# Side-chain replacements in a nanobody designed against a DUF7693 protein

The target is a DUF7693 domain-containing protein from Halopseudomonas, and the sequence used may be a single domain of it. The site combines a strand surface rich in aliphatic side chains with loops that carry acidic and other polar groups. All structures here are modelled, so every effect on binding is a prediction, not a measurement.

Target sequence: MASARDVYQRLKDASLGVVVAHLHDHQRWRDVHSGLVAVEIDGWIVTLNKEAGALDYCAGCLLPDGQQLDSRAWAGRGTDPLELLSVWERARLEQTLAQL

Starting nanobody (VHH): EVQLQASGGGLVQAGGSLRLSCAASRSISSFVRLGWYRQAPGKQRELVASITGSGYTNYPDSVKGRFAISRDNAENTVYLQMNSLKPEDTAVYYCNTRDLDFAAFWGQGTQVTVSS

Structure prediction before any mutation:
Amino acid sequence: MASARDVYQRLKDASLGVVVAHLHDHQRWRDVHSGLVAVEIDGWIVTLNKEAGALDYCAGCLLPDGQQLDSRAWAGRGTDPLELLSVWERARLEQTLAQL
Amino acid sequence: EVQLQASGGGLVQAGGSLRLSCAASRSISSFVRLGWYRQAPGKQRELVASITGSGYTNYPDSVKGRFAISRDNAENTVYLQMNSLKPEDTAVYYCNTRDLDFAAFWGQGTQVTVSS
């Protein structure tokens, strides 16, 4: 069963360049001030919310096998994947997303 | 909303092939994931193929190597090529799309029956 820690690992790996990430459709990270942005990492779809230009929370994840995780999966059982990232990891992730 | 129309089902002998089509009323390039599911009587609906916006495909072991999902963005159509069909592939097949907020849209099913 996938968890918030698995989503965190995917985000961390993308921020370190270990895996290739794609932004969904024609959206650019810098162009979205507030709202949802979907990032594809190794077949996983991770939807992130931006607020006031910055990462806010992870709205959910779709796995390649069809599993879905949303904020209820970690609100009741653990921590938002973005909160598992250190300050440095979050900054690097935002830098990575901005270059996509 | 999104209208999805699946077609191409029918009766086929084991070892045969079928290609399913799913026409969408909205641009399929806007969805984060497209998929095919199937449901046999008395069983849960199961994913048999998916494709993401970047083209990443996924298949369960039961159909891997026999089924292939593809998309034609210009025609707003998703396809499922099914080869080497087996009686256990008999089911109603459904196409599905997922939006970036994970909203799911489902088509009407098409029956596939594989006889021995």
């Amino acid at each position: 069963m996938a968890s918030a820690r698995d989503v965190y690992q995917r985000l961390k790996d993308a921020s370190l360049g270990v895996v290739v990430a794609h932004l969904h459709d024609h959206q650019r990270w810098r162009d979205v001030h507030s709202g949802l942005v979907a990032v594809e990492i190794d077949g996983w779809i991770v939807t992130l919310n931006k607020e006031a230009g910055a990462l806010d929370y992870c709205a959910g994840c779709l796995l390649p096998d069809g599993q879905q995780l949303d904020s209820r999966a970690w609100a009741g059982r653990g921590t938002d994947p973005l909160e598992l990232l250190s300050v440095w990891e979050r900054a690097r992730l935002e830098q990575t997303l901005a270059q996509l | 909303e999104v209208q999805l129309q699946a077609s191409g089902g029918g009766l086929v002998q084991a070892g045969g092939s079928l290609r399913l089509s799913c026409a969408a009323s909205r641009s399929i390039s806007s969805f984060v994931r497209l998929g095919w599911y199937r449901q046999a009587p008395g069983k849960q609906r199961e994913l048999v193929a998916s494709i993401t916006g970047s083209g990443y495909t996924n298949y369960p072991d039961s159909v891997k190597g026999r089924f292939a999902i593809s998309r034609d963005n210009a025609e707003n159509t998703v396809y499922l090529q099914m080869n080497s069909l087996k009686p256990e592939d008999t089911a109603v097949y459904y196409c599905n799309t997922r939006d970036l907020d994970f909203a799911a849209f489902w088509g009407q099913g098409t029956q596939v029956t594989v006889s021995s």

Numbering is sequential along each chain and follows no antibody scheme. Target residues are labelled as such, and all others belong to the binder. Each mutant is made from, and compared with, the best design so far, called the incumbent.

(1) The first mutant combines p.Ser54Thr in CDR2 with p.Leu100Arg in CDR3. Ser54 rests on target His22 and hydrogen-bonds to target Glu40 through both backbone and side chain. Leu100 lies against target Leu36, and its backbone bonds to target Thr47. The pair is predicted to improve binding, and both replacements are carried forward. Thr54 keeps the serine's contacts and adds packing on target Glu40. Arg100 keeps the leucine's contacts and adds a hydrogen bond to target Gln27, although Ser30 loses its backbone bond to target His24. Each new side chain plausibly extends a contact while preserving the old chemistry, but their contributions cannot be separated.

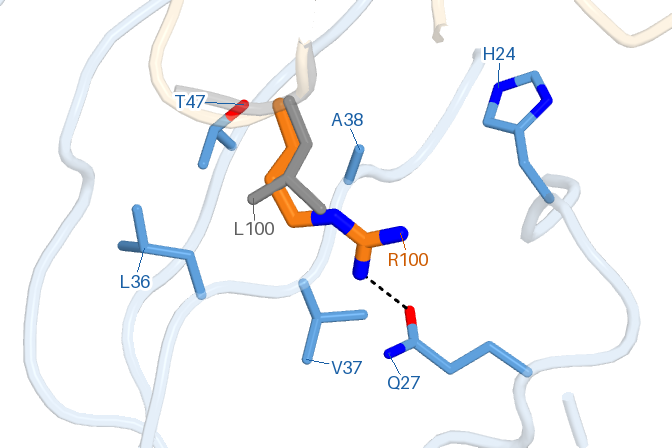
The p.Leu100Arg replacement near target Gln27, Leu36 and Thr47, with the old side chain gray, the new one orange and target residues blue. In every panel, a dashed line is a polar contact in that particular model; the text follows the consensus of the predictions, so the two can differ.

(2) The replacement p.Phe102His alters a CDR3 ring that covers target Thr47, Ala59, Gly60, Cys61, Leu62 and Gln68. The mutant is far less likely to bind, by the model, and the incumbent stands. No reliable pose emerges, so new contacts cannot be assigned. A smaller, more polar ring probably suits this patch poorly.

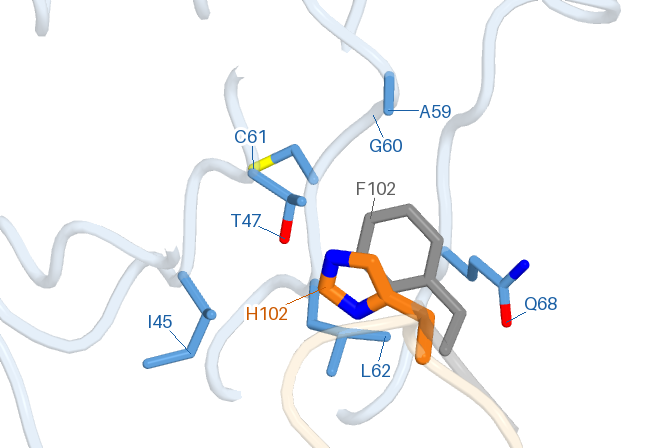
The p.Phe102His mutant laid onto the incumbent's pose, near target Thr47, Cys61, Leu62 and Gln68.

(3) With p.Phe102Glu, an acidic side chain takes the place of the same ring on the same target strands. This is predicted to impair binding severely and is not kept. The model again cannot place the binder with confidence. Burying a carboxylate without a compensating charge is costly, which may add to the loss of the ring's packing.

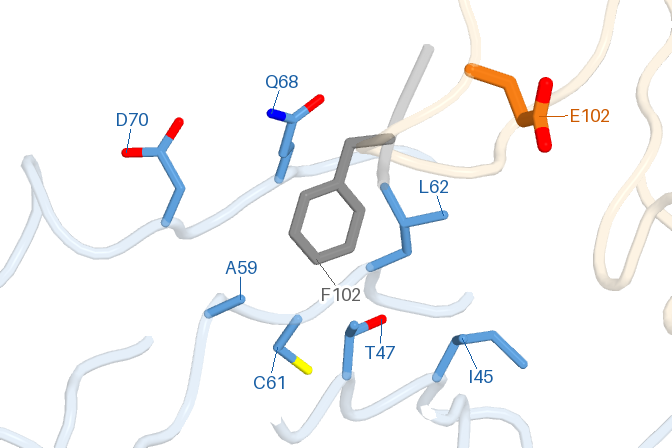
The p.Phe102Glu mutant laid onto the incumbent's pose, near target Ile45, Thr47, Leu62 and Gln68.

(4) In CDR2, p.Asn58Ile replaces a residue that touches target Pro64 and hydrogen-bonds to its backbone. The modelled interaction gets much weaker, so Asn58 stays. Ile58 still touches the proline but makes no hydrogen bond. Nearby, Ser50 and Tyr56 lose their contacts with target Pro64, and framework Leu47 leaves target Asp65, while Arg33 gains a bond to the proline's backbone. The β-branched side chain may unsettle the way this whole face meets the target loop.

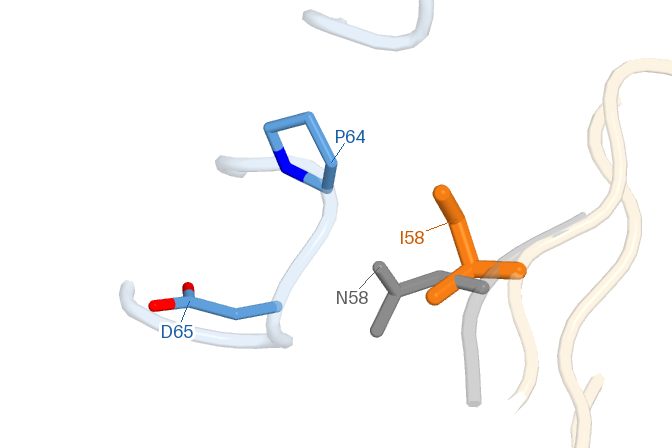
The p.Asn58Ile replacement beside target Pro64 and Asp65.

(5) The replacement p.Val32Ile adds one carbon to a CDR1 side chain that sits on target Ile45. It is predicted to diminish binding sharply and is dropped. Ile32 touches target His24 as well as Ile45, and Arg33 gains contact with target Leu62. However, Arg33 and Ser50 lose their bonds to the backbone of target Leu63 and Pro64, respectively, and Phe102 leaves target Ala59. The extra bulk seems to displace neighbouring contacts.

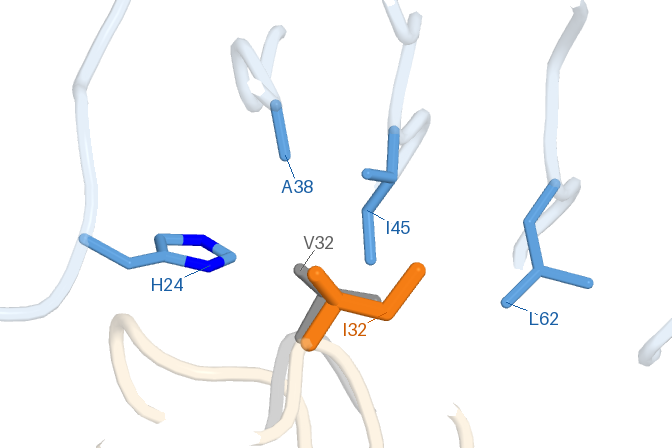
The p.Val32Ile replacement among target His24, Ala38, Ile45 and Leu62.

(6) Next, p.Val32Phe puts an aromatic ring where valine meets target Ile45. By the model, this mutant is much less likely to bind, and the valine is retained. The pose is too uncertain to interpret, but the outcome is consistent with limited room at this position.

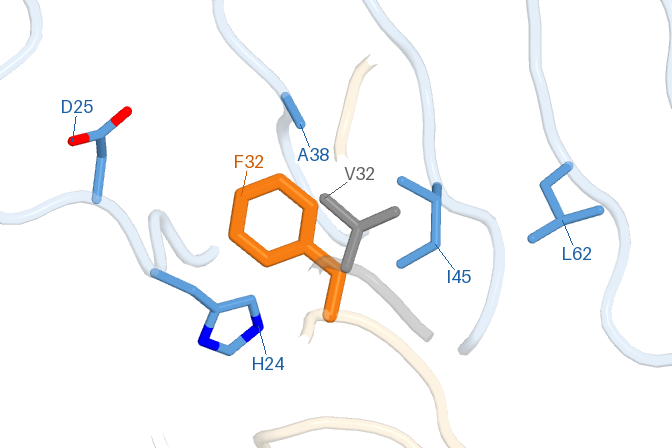
The p.Val32Phe replacement near target His24, Ala38, Ile45 and Leu62.

(7) The replacement p.Asn58Tyr changes the asparagine that packs against target Pro64 and bonds to its backbone. The modelled interaction gets stronger, and this mutant becomes the incumbent. Tyr58 gives up the hydrogen bond but lies across both target Pro64 and Asp65. Arg33 gains contact with target Leu62, and Phe102 loses target Ala59. The asparagine's bond is evidently dispensable. Aromatic rings often stack well on proline, and a flat ring probably covers this loop in a way isoleucine cannot.

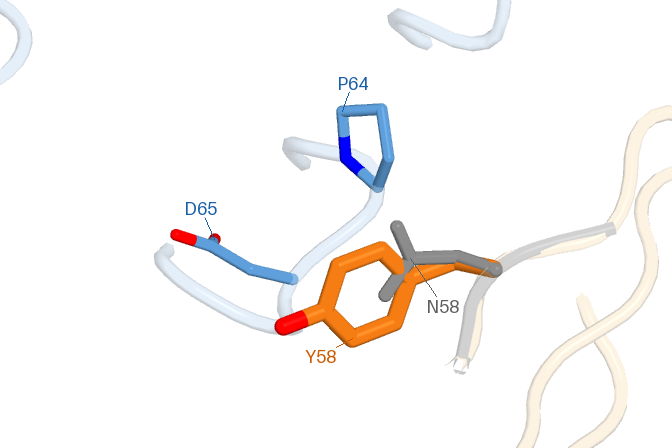
The p.Asn58Tyr replacement beside target Pro64 and Asp65.

(8) With p.Val32Leu, the side chain on target Ile45 becomes longer and branches farther from the backbone. The replacement is predicted to impair binding and is not adopted. Leu32 reaches target His24, Ala38 and Ile45, and Arg100 gains a salt bridge to target Asp25. Yet Thr52 leaves target Ile45, Thr54 loses its backbone bond to target Glu40, and Arg100 loses a bond to the backbone of target Leu36. As with isoleucine, a larger residue appears to gain contacts at its neighbours' expense.

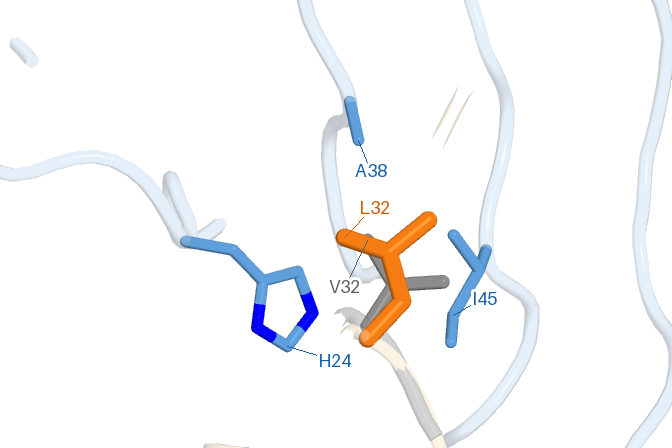
The p.Val32Leu replacement among target His24, Ala38 and Ile45.

(9) In CDR1, p.Arg33Gln removes the charge from a residue that lies on target Leu62 and bonds to the backbone of target Leu63. This is predicted to boost binding, and Gln33 joins the incumbent. Glutamine preserves both contacts, while Arg100 loses its bond to target Gln27. The contacts alone do not explain the gain. A shorter, neutral side chain may make the same bond at a lower cost of burial beside the leucine.

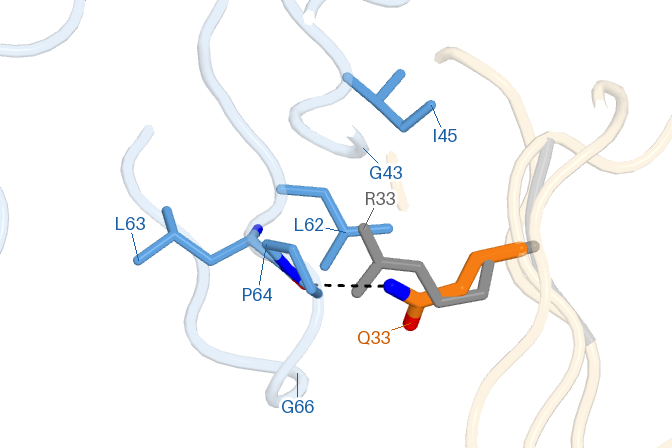
The p.Arg33Gln replacement near target Leu62, Leu63 and Pro64.

(10) This mutant pairs p.Val32Ile with p.Phe102Asn. In the current incumbent, Val32 touches target His24 and Ile45, and Phe102 covers target Ile45, Thr47, Gly60, Cys61, Leu62 and Gln68. The modelled interaction gets far weaker, and neither replacement is kept. Ile32 retains the valine's partners, but Asn102 only grazes target Thr47, Leu62 and Gln68. Ser29, Gln33 and Arg100 each lose a hydrogen bond, although Arg100 gains a salt bridge to target Asp25. Lost packing at position 102 is a likely factor, but p.Val32Ile was unfavourable alone, so both may contribute.

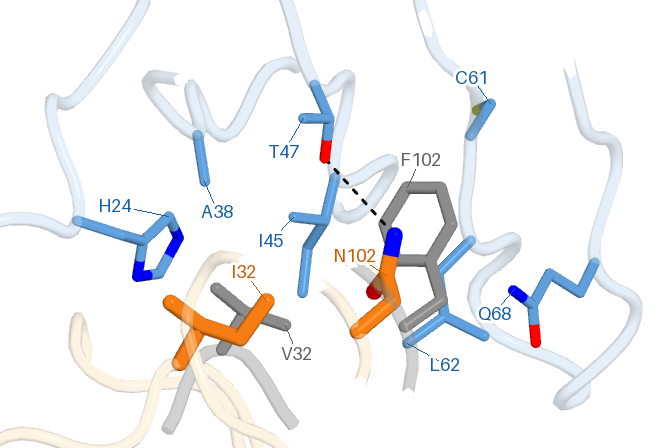
The p.Phe102Asn and p.Val32Ile replacements near target His24, Ile45, Thr47, Leu62 and Gln68.

(11) The CDR2 replacement p.Thr52Ile removes a hydroxyl from a residue that both packs against and hydrogen-bonds to target Glu40. The mutant is less likely to bind, by the model, so Thr52 remains. Ile52 touches target Glu40, Gly43 and Ile45 but cannot make the side-chain bond. Backbone bonds appear from Ser29 and Phe31 to target His24 and from Gly53 to target Glu40, while Ser29 loses target Asp25. These gains apparently do not offset placing hydrocarbon where the carboxylate had a hydroxyl partner.

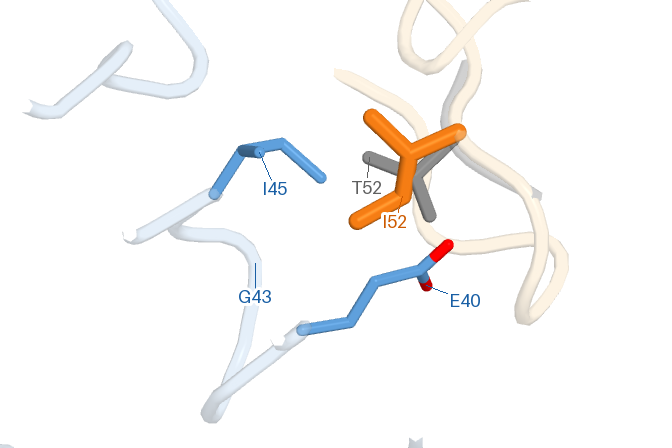
The p.Thr52Ile replacement beside target Glu40, Gly43 and Ile45.

(12) The replacement p.Phe31Tyr adds a hydroxyl to a CDR1 ring that only brushes target His24. Predicted binding is essentially unchanged, and the incumbent stands. Tyr31 is equally peripheral, which probably explains the tolerance. A new bond from Arg98 to the backbone of target Gly66 brings no clear benefit.

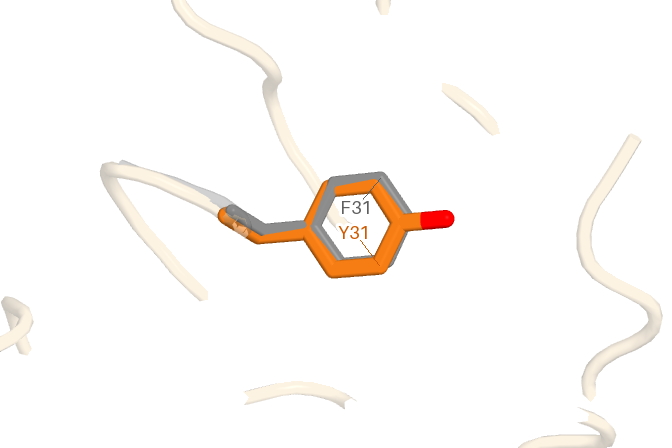
The p.Phe31Tyr replacement, with no target residue close enough to be drawn.

(13) With p.Phe102Tyr, a hydroxyl is added to the ring that spans target Ile45, Thr47, Gly60 to Leu62, and Gln68. The replacement is predicted to diminish binding and is set aside. Tyr102 bonds to the backbone of target Ile45, Thr47, Gly60 and Cys61, and to the target Thr47 side chain, but no longer packs on Ile45 or Thr47. Arg100 loses its packing on target Leu36 and its backbone bond to target Thr47, and Ser29 loses target Asp25. Accommodating the hydroxyl seems to cost more than its bonds return.

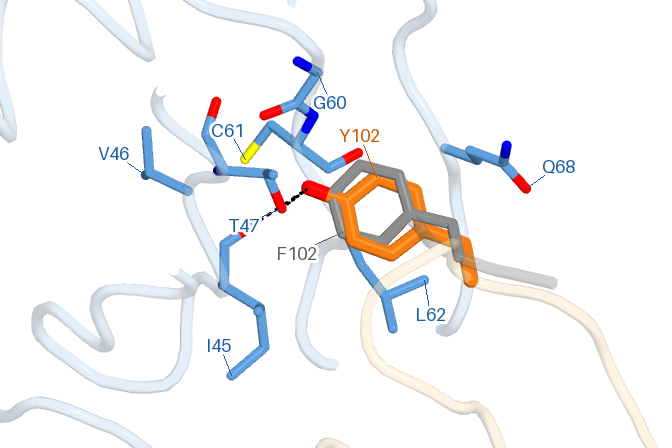
The p.Phe102Tyr replacement among target Ile45, Thr47, Gly60, Cys61, Leu62 and Gln68.

(14) The replacement p.Phe102Ile puts an aliphatic side chain on that same patch. The modelled interaction gets weaker, and phenylalanine stays. Ile102 holds target Gly60, Cys61, Leu62 and Gln68 but misses target Ile45 and Thr47, and the bond from Ser29 to target Asp25 is lost. Nonpolar character alone appears insufficient without the breadth of the ring.

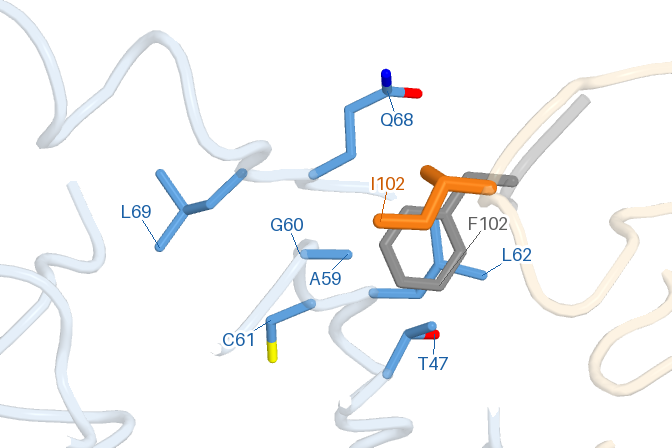
The p.Phe102Ile replacement near target Thr47, Gly60, Cys61, Leu62 and Gln68.

(15) Here p.Gln33Ser accompanies p.Phe102Glu. Gln33 contacts target Leu62 and the backbone of target Leu63, while Phe102 covers the adjoining strand surface. The combination is predicted to impair binding greatly and is discarded. It yields no trustworthy pose. Glu102 alone had a similar outcome in an earlier background, so the effect of Ser33 remains unknown.

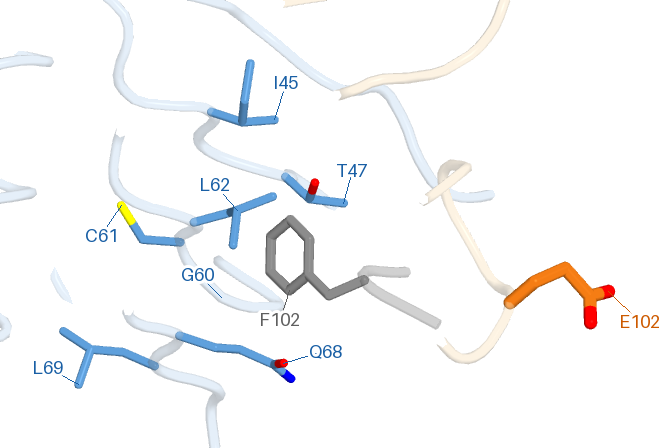
The p.Phe102Glu replacement laid onto the incumbent's pose, near target Ile45, Thr47, Leu62 and Gln68.

(16) This mutant carries p.Arg100Ser and p.Phe102Asp, both in CDR3. Arg100 lies on target Leu36, bonds to that residue's backbone, and uses its own backbone to bond to target Thr47, which Phe102 also touches. By the model, the mutant is far less likely to bind, and the incumbent is unchanged. Its placement on the target is uncertain. Two large side chains are lost and an acid is introduced, which plausibly undermines CDR3 packing, but neither replacement is isolated.

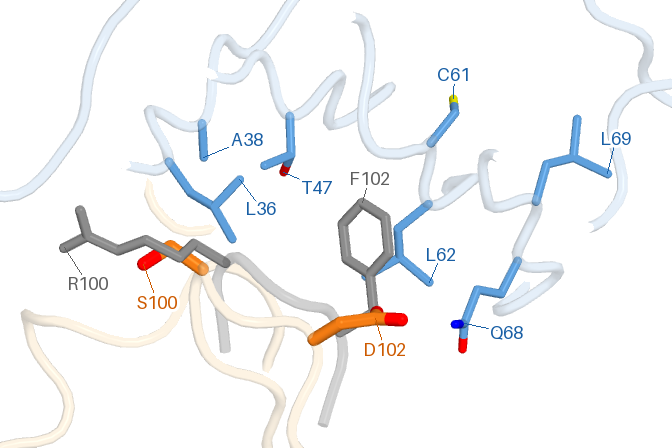
The p.Phe102Asp and p.Arg100Ser replacements laid onto the incumbent's pose, near target Leu36, Thr47, Leu62 and Gln68.

(17) The replacement p.Thr54Val exchanges a hydroxyl for a methyl in a residue that touches target His22 and Glu40 and bonds to the latter through backbone and side chain. It is predicted to impair binding, so Thr54 is kept. Val54 retains the packing but loses both bonds. Ser29 also loses target Asp25, which forms a salt bridge with Arg100 instead. Because valine and threonine are similar in shape, the hydroxyl is probably what matters.

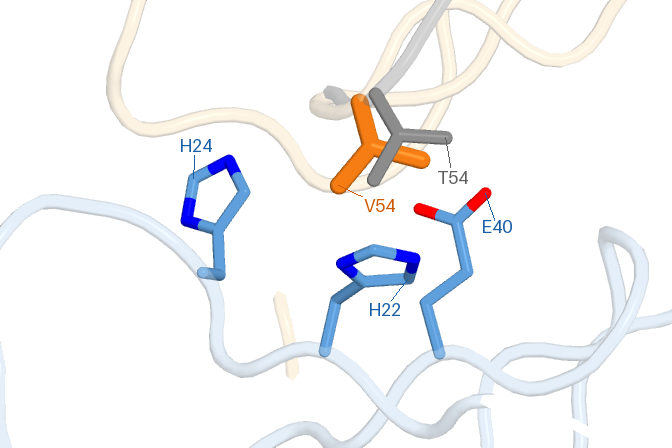
The p.Thr54Val replacement near target His22, His24 and Glu40.

The best design overall is mutant 9, which carries p.Arg33Gln, p.Ser54Thr, p.Asn58Tyr and p.Leu100Arg. It is far more likely to bind than the starting nanobody, by the model, and its interface is predicted with confidence.

Final nanobody: EVQLQASGGGLVQAGGSLRLSCAASRSISSFVQLGWYRQAPGKQRELVASITGTGYTYYPDSVKGRFAISRDNAENTVYLQMNSLKPEDTAVYYCNTRDRDFAAFWGQGTQVTVSS

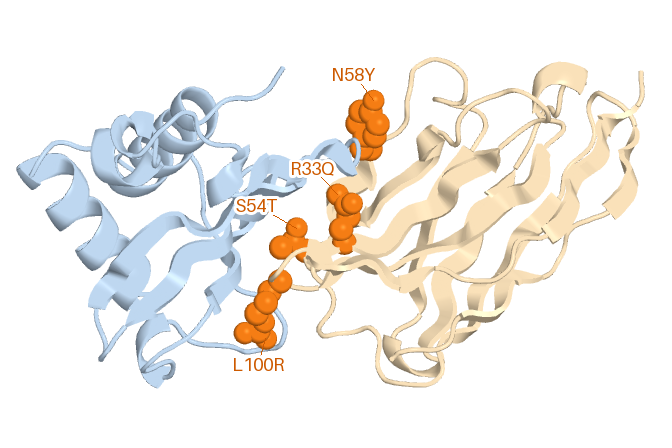
The final complex, with the target pale blue, the binder pale orange and the side chains that differ from the start shown as orange spheres.

For this target, the predictions favor a broad, nonpolar ring at binder position 102, covering target Ile45, Thr47, Gly60 to Leu62, and Gln68. Phenylalanine outperforms every alternative tried, and histidine and glutamate are especially poor. Position 32, against target Ile45, favors the compact valine over any larger residue tested. Positions 52 and 54 favor hydroxyl side chains that bond to target Glu40.

At the target's Leu62 to Asp65 segment, the predictions favor neutral glutamine at position 33 and tyrosine at position 58, with Leu47, Ser50, Tyr56 and Arg98 supplying further contacts. Arg100 fits against target Leu36, although its benefit is seen only together with Thr54. The changes to avoid are added bulk at 32, polar or smaller side chains at 102, isoleucine at 58, and loss of either hydroxyl facing target Glu40. Extra contacts at one position seem to be worth little when they disturb those around it.